The target is an XdhC family protein from Gammaproteobacteria.

Target sequence: MNIFTEAAKLEEQNCPFAMAQIVDSRGSTPRHSAQMLVRADGSIVGTIGGGMVERKVIEESLQALQERKPRLFHGRMARNGADAVGSDCGGAMSVFISGHG

Starting binder sequence: MSKEGLRALLRFIEKLARRAEERGRKELIKAMFKFFIAILREEFGLEGSEPEREIREMIEEVKKQEGEEVKKLVERAVEIMRREIERAIRAA

Structure prediction before any mutation:
Amino acid sequence: MNIFTEAAKLEEQNCPFAMAQIVDSRGSTPRHSAQMLVRADGSIVGTIGGGMVERKVIEESLQALQERKPRLFHGRMARNGADAVGSDCGGAMSVFISGHG
Amino acid sequence: MSKEGLRALLRFIEKLARRAEERGRKELIKAMFKFFIAILREEFGLEGSEPEREIREMIEEVKKQEGEEVKKLVERAVEIMRREIERAIRAA
Repeated sequence: MNIFTEAAKLEEQNCPFAMAQIVDSRGSTPRHSAQMLVRADGSIVGTIGGGMVERKVIEESLQALQERKPRLFHGRMARNGADAVGSDCGGAMSVFISGHG
Repeated sequence: MSKEGLRALLRFIEKLARRAEERGRKELIKAMFKFFIAILREEFGLEGSEPEREIREMIEEVKKQEGEEVKKLVERAVEIMRREIERAIRAA
């Protein structure tokens, strides 16, 4: 599914939504470049890699949707991967979030 | 993507740029330019292209500039995106 097709649909309907895009990453992250659309009801299209960081990005997106101002979210991932014990202290990412609608 | 989808994408980009300028934070402007690059790559297949390189250079220039010059960089980035989207509309 193309998230920009959904963004265009929501824009045409004047329905609120937020967009989230990974713009920096370091260390071990599930994704180094990913994007996600968040609807007003919290449902999503796409992903930024799942887990706790994705949940926090969804929360930030819902706030951005209310303010209609872009923001930058900085998150640290918990250790992950097949060898979680002994992995580096998780990766880090910055996510650009903008609210629309 | 349909012509209507492309037109909506352009409106989305223009609104985003205005709101990012209102925030006035260079960190947000650089992040928005990286988002434009992601669009060029993923929607238009323009990885490594001149439009991408232009915007990458502008990310570095934002670090050096202030105030009105940053605003001019935002305007130029939007114009690059408009050019590519309009080209896609003509081809659709």

All structures and binding changes here are computational predictions, not experimental observations.

## Round 1: Leu28

The binder's Leu28 rests against target Pro70 and Arg71. Is mutating leucine 28 to arginine worthwhile?

Prediction: Probably not; binding is expected to fall. No reliable bound arrangement emerges, perhaps because a charge suits this nonpolar contact poorly. The parent, the best design so far and the basis for each mutation, remains the starting sequence.

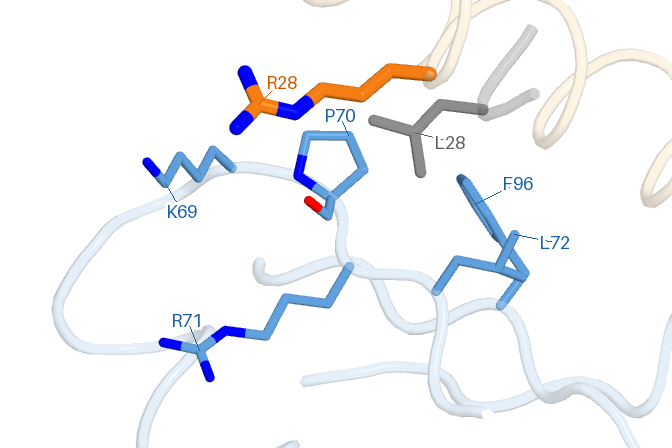
Leucine 28 (gray) to arginine (orange), with target residues including Pro70, Arg71 and Phe96 in blue. Each close-up shows one of several predicted models, with close polar atoms joined by dashes; some don't hold up in repeat predictions, and the text doesn't count them.

## Round 2: Glu42

The binder's Glu42 grazes target Ser33 and Gln35. Which direction does binding move with glutamate 42 to tryptophan?

Prediction: Downward. The complex cannot be modelled with confidence; the bulky ring may be hard to accommodate. The parent stays.

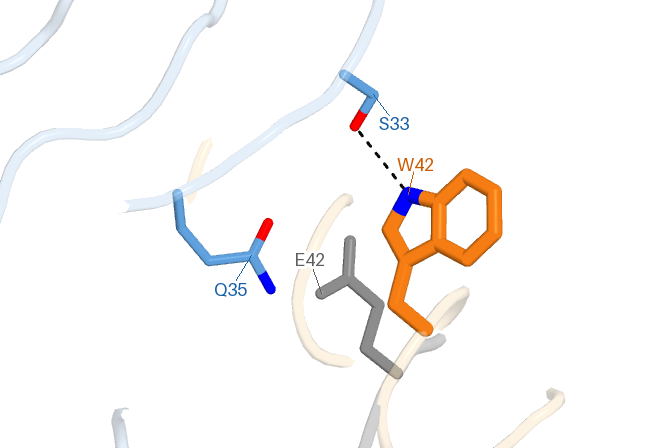
Glutamate 42 to tryptophan, with target Ser33 and Gln35.

## Round 3: Ala38

The binder's Ala38 just reaches target Gln21. Is the effect of alanine 38 to tyrosine on affinity positive, negative or null?

Prediction: Negative, so alanine stays. The binder's placement becomes uncertain, possibly because tyrosine needs more room than this spot offers.

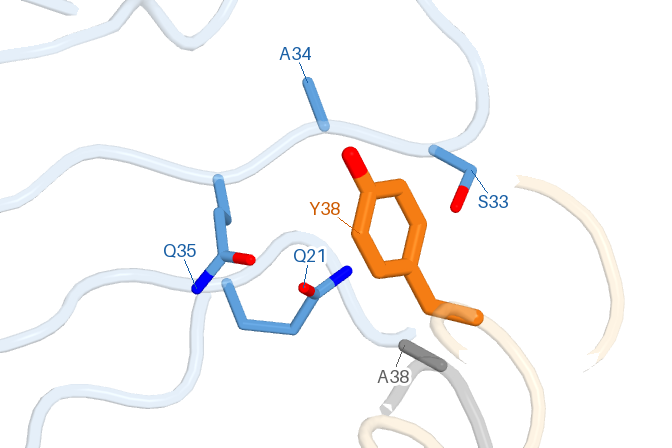
Alanine 38 to tyrosine, with target Gln21, Ser33, Ala34 and Gln35.

## Round 4: Glu4

Glu4, in the binder's first helix, lies near the similarly charged target Glu12. Is binding enhanced by glutamate 4 to arginine?

Prediction: Yes, enhanced, and this variant becomes the parent. Arg4 packs against target Glu12 and forms a salt bridge with it, probably turning repulsion into attraction. Binder Ala8 also gains contact with target Glu11 and Glu12, and binder Phe12 with target Glu11.

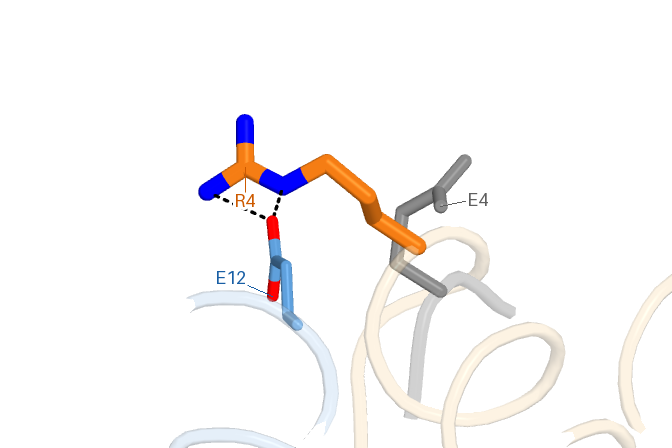
Glutamate 4 to arginine, with target Glu12.

## Round 5: Ala31

Ala31, in the binder's second helix, nestles against target Val23, Leu72 and Phe96. Will the target be bound less tightly after mutating alanine 31 to glycine?

Prediction: Yes, less tightly, and the parent stands. Glycine only skims target Val23 and Phe96, and binder Phe35 loses contact with that Phe96. Removing the methyl group likely costs both packing and helix stability.

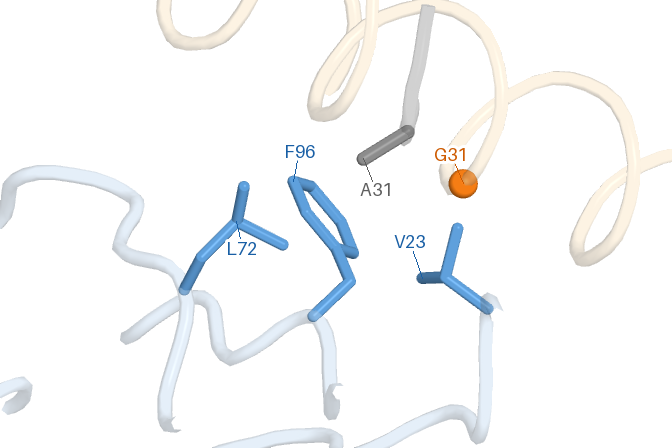
Alanine 31 to glycine, with target Val23, Leu72 and Phe96.

## Round 6: Glu42

In the current parent, Glu42 leans on target Phe4. Is glutamate 42 to arginine worth making?

Prediction: Probably not; weaker binding is expected, so glutamate stays. Arg42 meets target Gln35 instead. Binder Met1 gains contact with target Phe4, while binder Phe12 loses target Glu11. Since tryptophan also fares worse, glutamate's smaller size or negative charge may matter.

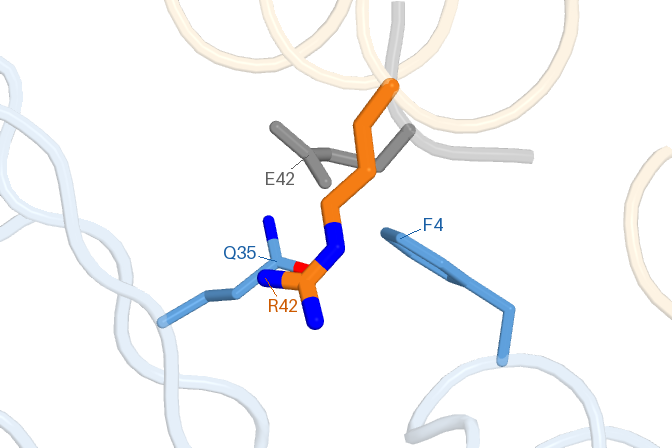
Glutamate 42 to arginine, with target Phe4 and Gln35.

## Round 7: Lys34

The binder's Lys34 lies against target Val23. Which way does binding move with lysine 34 to arginine?

Prediction: Downward, and lysine is kept. There is no dependable model of the complex to explain why. With the charge preserved, arginine's broader tip may be responsible.

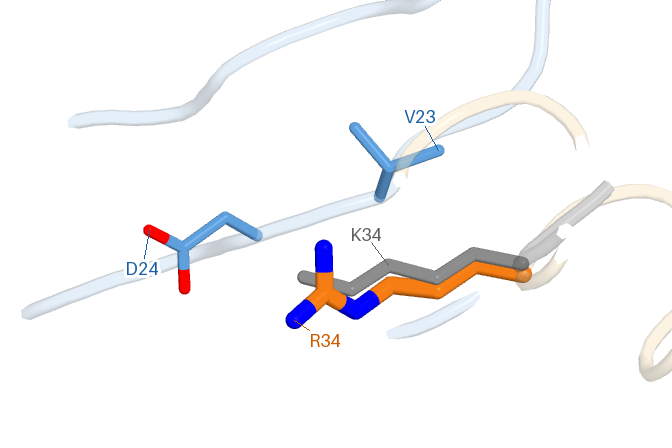
Lysine 34 to arginine, with target Val23 and Asp24.

## Round 8: Ala8

The binder's Ala8 touches the target's Ala8, Glu11 and Glu12. Does alanine 8 to histidine have a positive, negative or null effect on affinity?

Prediction: Negative, leaving the parent in place. Histidine keeps the same partners, but binder Phe12 loses target Glu11. The larger side chain may disturb neighboring packing.

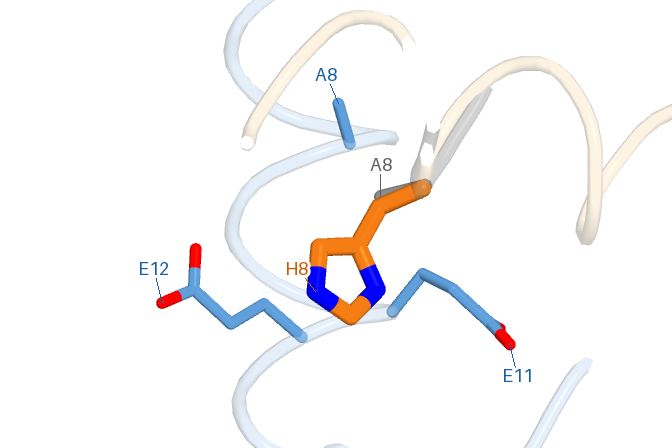
Alanine 8 to histidine, with target Ala8, Glu11 and Glu12.

## Round 9: Met32

The binder's Met32 sits against target Phe96. Does methionine 32 to tyrosine enhance binding?

Prediction: No, it is greatly diminished, and the mutation is dropped. The binder finds no convincing position on the target. A rigid ring may not fit where flexible methionine does.

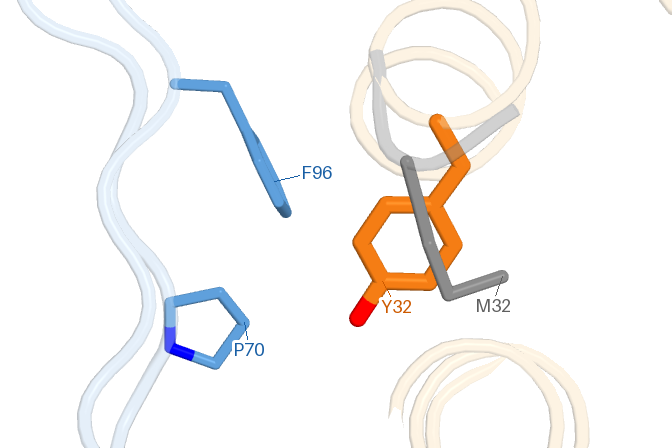
Methionine 32 to tyrosine, with target Pro70 and Phe96.

## Round 10: Ala20

Ala20, in the binder's first helix, hardly reaches target Pro70. Will the target be held less tightly after mutating alanine 20 to valine?

Prediction: No, far more tightly, and valine joins Arg4 in the new parent. Val20 packs against target Pro70 and Phe96, although binder Glu27 loses target Leu72. The added methyl groups probably fill a hydrophobic gap.

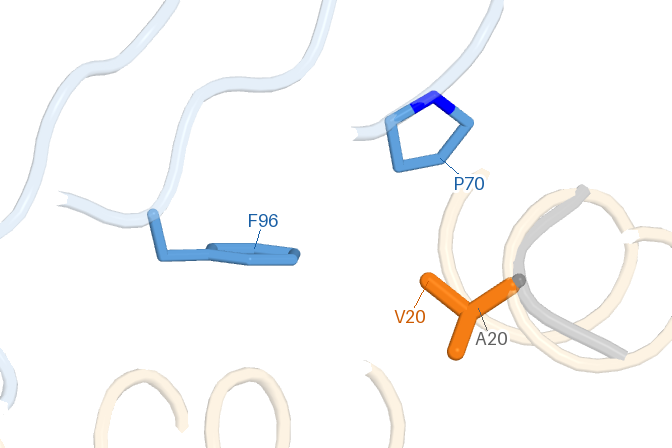
Alanine 20 to valine, with target Pro70 and Phe96.

## Round 11: Ala38

The binder's Ala38 now brushes target Phe4, Gln21 and Gln35. Is alanine 38 to tyrosine worthwhile in this parent?

Prediction: Probably not; binding is expected to fall steeply, so alanine stays. Tyrosine packs against target Gln21, which does not itself explain the loss. Its poor showing in both parents suggests limited space.

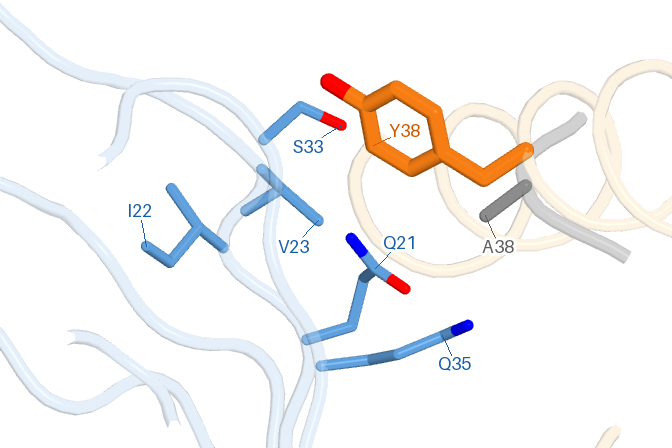
Alanine 38 to tyrosine, with target residues including Gln21, Val23 and Gln35.

## Round 12: Phe35

The binder's Phe35 sits among target Phe4, Met19, Gln21 and Phe96. Where does binding go with phenylalanine 35 to histidine?

Prediction: Nowhere; it stays roughly flat, and the parent is retained. Histidine loses target Phe4 and Met19, keeps Gln21 and Phe96, and hydrogen-bonds to Gln35. Among several shifts elsewhere, binder Arg11 gains a salt bridge with target Glu11. New polar contacts may offset the lost packing.

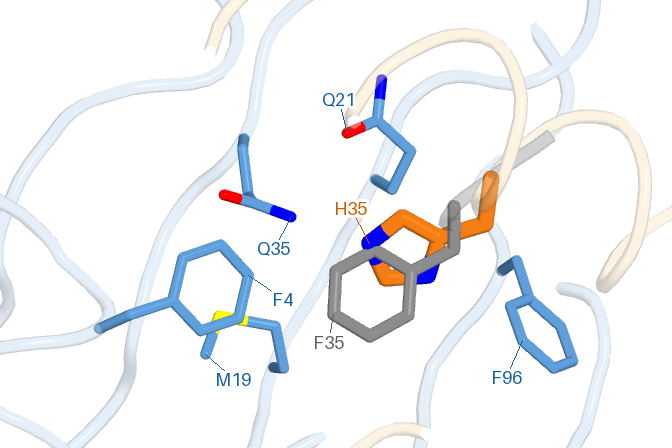
Phenylalanine 35 to histidine, with target Phe4, Met19, Gln21, Gln35 and Phe96.

## Round 13: Ile39

The binder's Ile39 contacts target Phe4. Is the effect of isoleucine 39 to tyrosine positive, negative or null?

Prediction: Negative for affinity, so isoleucine remains. Tyrosine still touches target Phe4, and the contacts leave the decline unexplained.

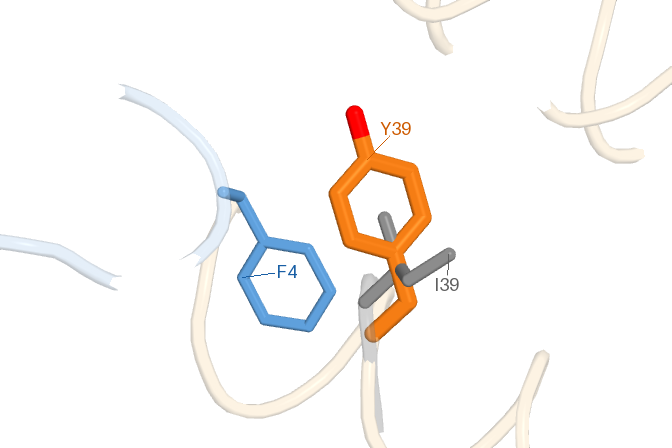
Isoleucine 39 to tyrosine, with target Phe4.

## Round 14: Val20

The binder's Val20 is tucked against target Pro70 and Phe96. Is binding enhanced by valine 20 to isoleucine?

Prediction: No, sharply diminished, and valine stays. Isoleucine keeps both partners, but binder Arg19 and Leu28 lose their packing against target Pro70, and binder Arg23 loses its hydrogen bond to that residue's backbone. Alanine seems to underfill this space and isoleucine to overfill it.

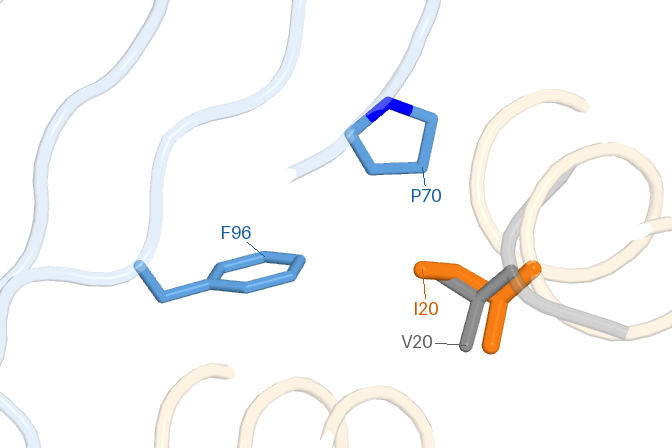
Valine 20 to isoleucine, with target Pro70 and Phe96.

## Round 15: Phe12

The binder's Phe12 touches target Glu11, Phe17, Met19 and His100. Will the target be bound less tightly after mutating phenylalanine 12 to methionine?

Prediction: No, more tightly, making this the new parent. Met12 keeps all those partners except Met19. Binder Arg11 gains a salt bridge with target Glu11 and a hydrogen bond to its backbone, while binder Arg19 loses its bond to the backbone of target Gly99. Flexible methionine may let the helix settle more favorably.

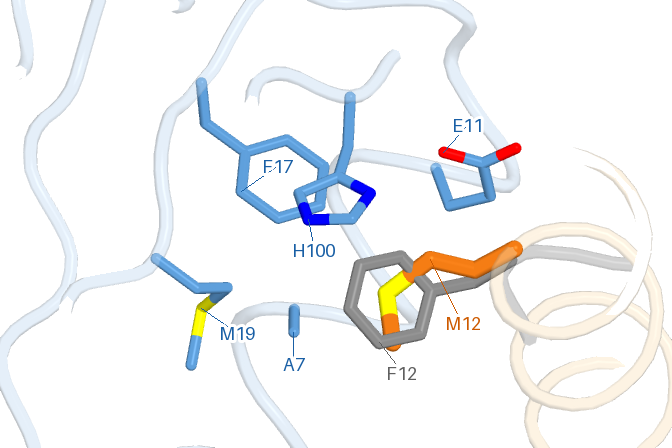
Phenylalanine 12 to methionine, with target residues including Glu11, Phe17, Met19 and His100.

## Round 16: Leu16

The binder's Leu16 rests on target Phe96 and His100. Is leucine 16 to tyrosine worth it?

Prediction: Probably not; a large loss of binding is expected, and the parent stands. Tyrosine keeps target His100 but trades Phe96 for Ser98. Among other shifts, binder Arg19 leaves target Arg68 and Pro70 and regains its bond to Gly99. The longer, more polar side chain likely cannot reproduce leucine's hydrophobic fit.

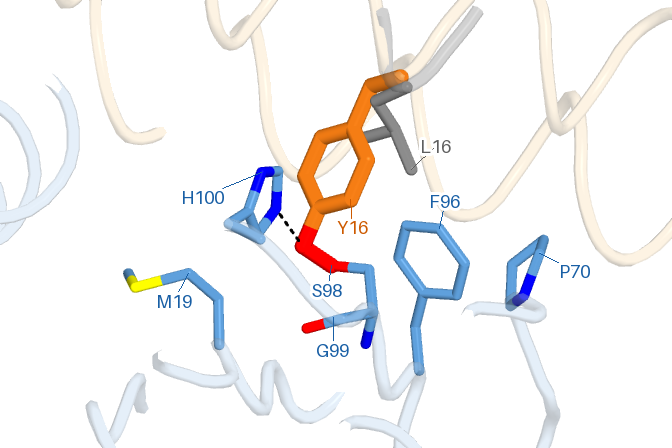
Leucine 16 to tyrosine, with target residues including Phe96, Ser98 and His100.

## Round 17: Met32

The binder's Met32 still contacts target Phe96. Which direction does binding take with methionine 32 to leucine?

Prediction: Neither; it stays about level, and methionine is kept. Leucine only grazes target Phe96. Binder Leu16 gains target Ser98, and binder Ala31 loses target Leu72. The position appears to tolerate a similarly sized nonpolar residue, though not tyrosine.

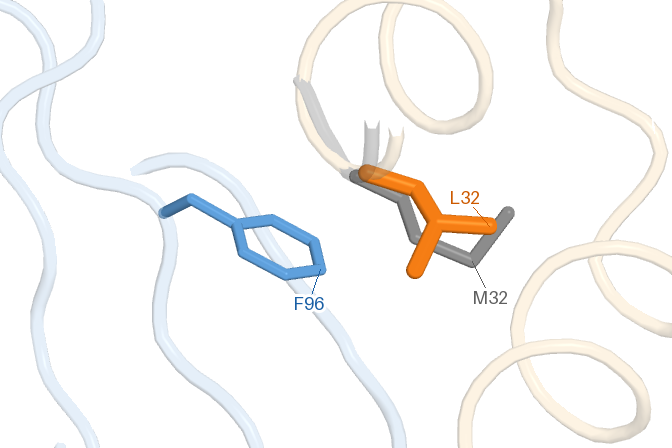
Methionine 32 to leucine, with target Phe96.

## Round 18: Arg23

The binder's Arg23 touches target Pro70, hydrogen-bonds to its backbone, and lies against the target's positively charged Lys69. Is the effect of arginine 23 to valine on affinity positive, negative or null?

Prediction: Essentially null, so the parent stays. Valine retains only the packing against target Pro70. Relief from charge repulsion may balance the lost contacts.

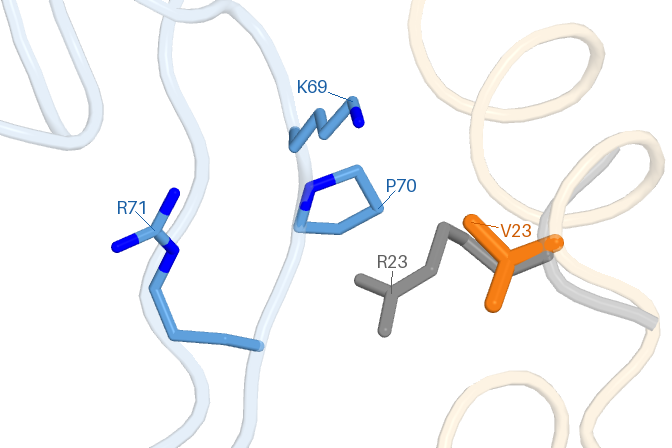
Arginine 23 to valine, with target Lys69, Pro70 and Arg71.

## Round 19: Arg4

The binder's Arg4 packs against target Glu12 and forms a salt bridge with it. Does arginine 4 to proline enhance binding?

Prediction: No, it is essentially unaltered, and arginine is kept. Proline scarcely reaches target Glu12. This suggests that the gain in round 4 owes more to removing glutamate than to adding a salt bridge.

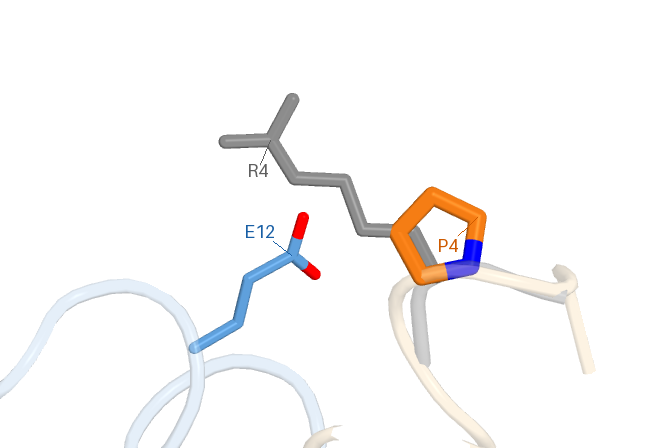
Arginine 4 to proline, with target Glu12.

## The best design

The best design is the parent from round 15, combining glutamate 4 to arginine, alanine 20 to valine and phenylalanine 12 to methionine. It is predicted to bind far better than the starting sequence, and its interface is modelled with confidence.

Final binder sequence: MSKRGLRALLRMIEKLARRVEERGRKELIKAMFKFFIAILREEFGLEGSEPEREIREMIEEVKKQEGEEVKKLVERAVEIMRREIERAIRAA

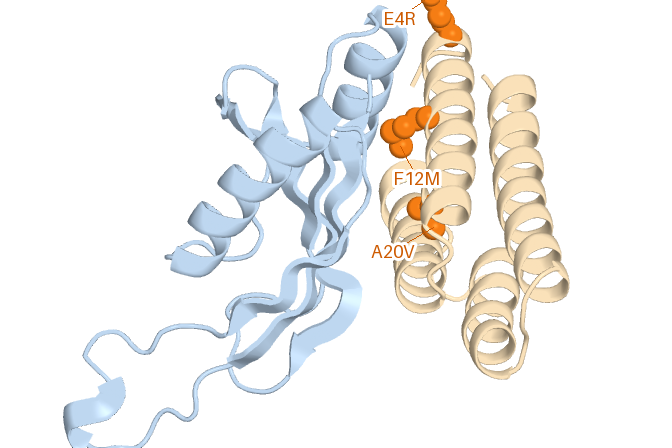
The whole final complex, with the target pale blue, the binder pale orange and side chains that differ from the start as orange spheres.

## What this target wants

The predictions favor closely fitted nonpolar side chains around target Pro70 and Phe96. On the binder, that means valine at 20, leucine at 16 and 28, alanine at 31, and methionine or leucine at 32. Size appears especially important at 20, where both alanine and isoleucine fare far worse than valine.

Against target Phe17 and His100, methionine is favored over phenylalanine at binder position 12. Binder Phe35, Ile39, Glu42 and Glu43 cover target Phe4, though histidine does about as well at 35. Binder Arg4, Arg11 and Lys15 pair with the acidic target Glu11 and Glu12; at position 4, avoiding a negative charge seems to matter most. Binder position 23 accepts arginine or valine.

The predictions disfavor tyrosine at binder positions 16, 32, 38 and 39, histidine at 8, glycine at 31, tryptophan at 42, and arginine at 28, 34 and 42. They favor keeping Lys34 and the small alanines at 8 and 38.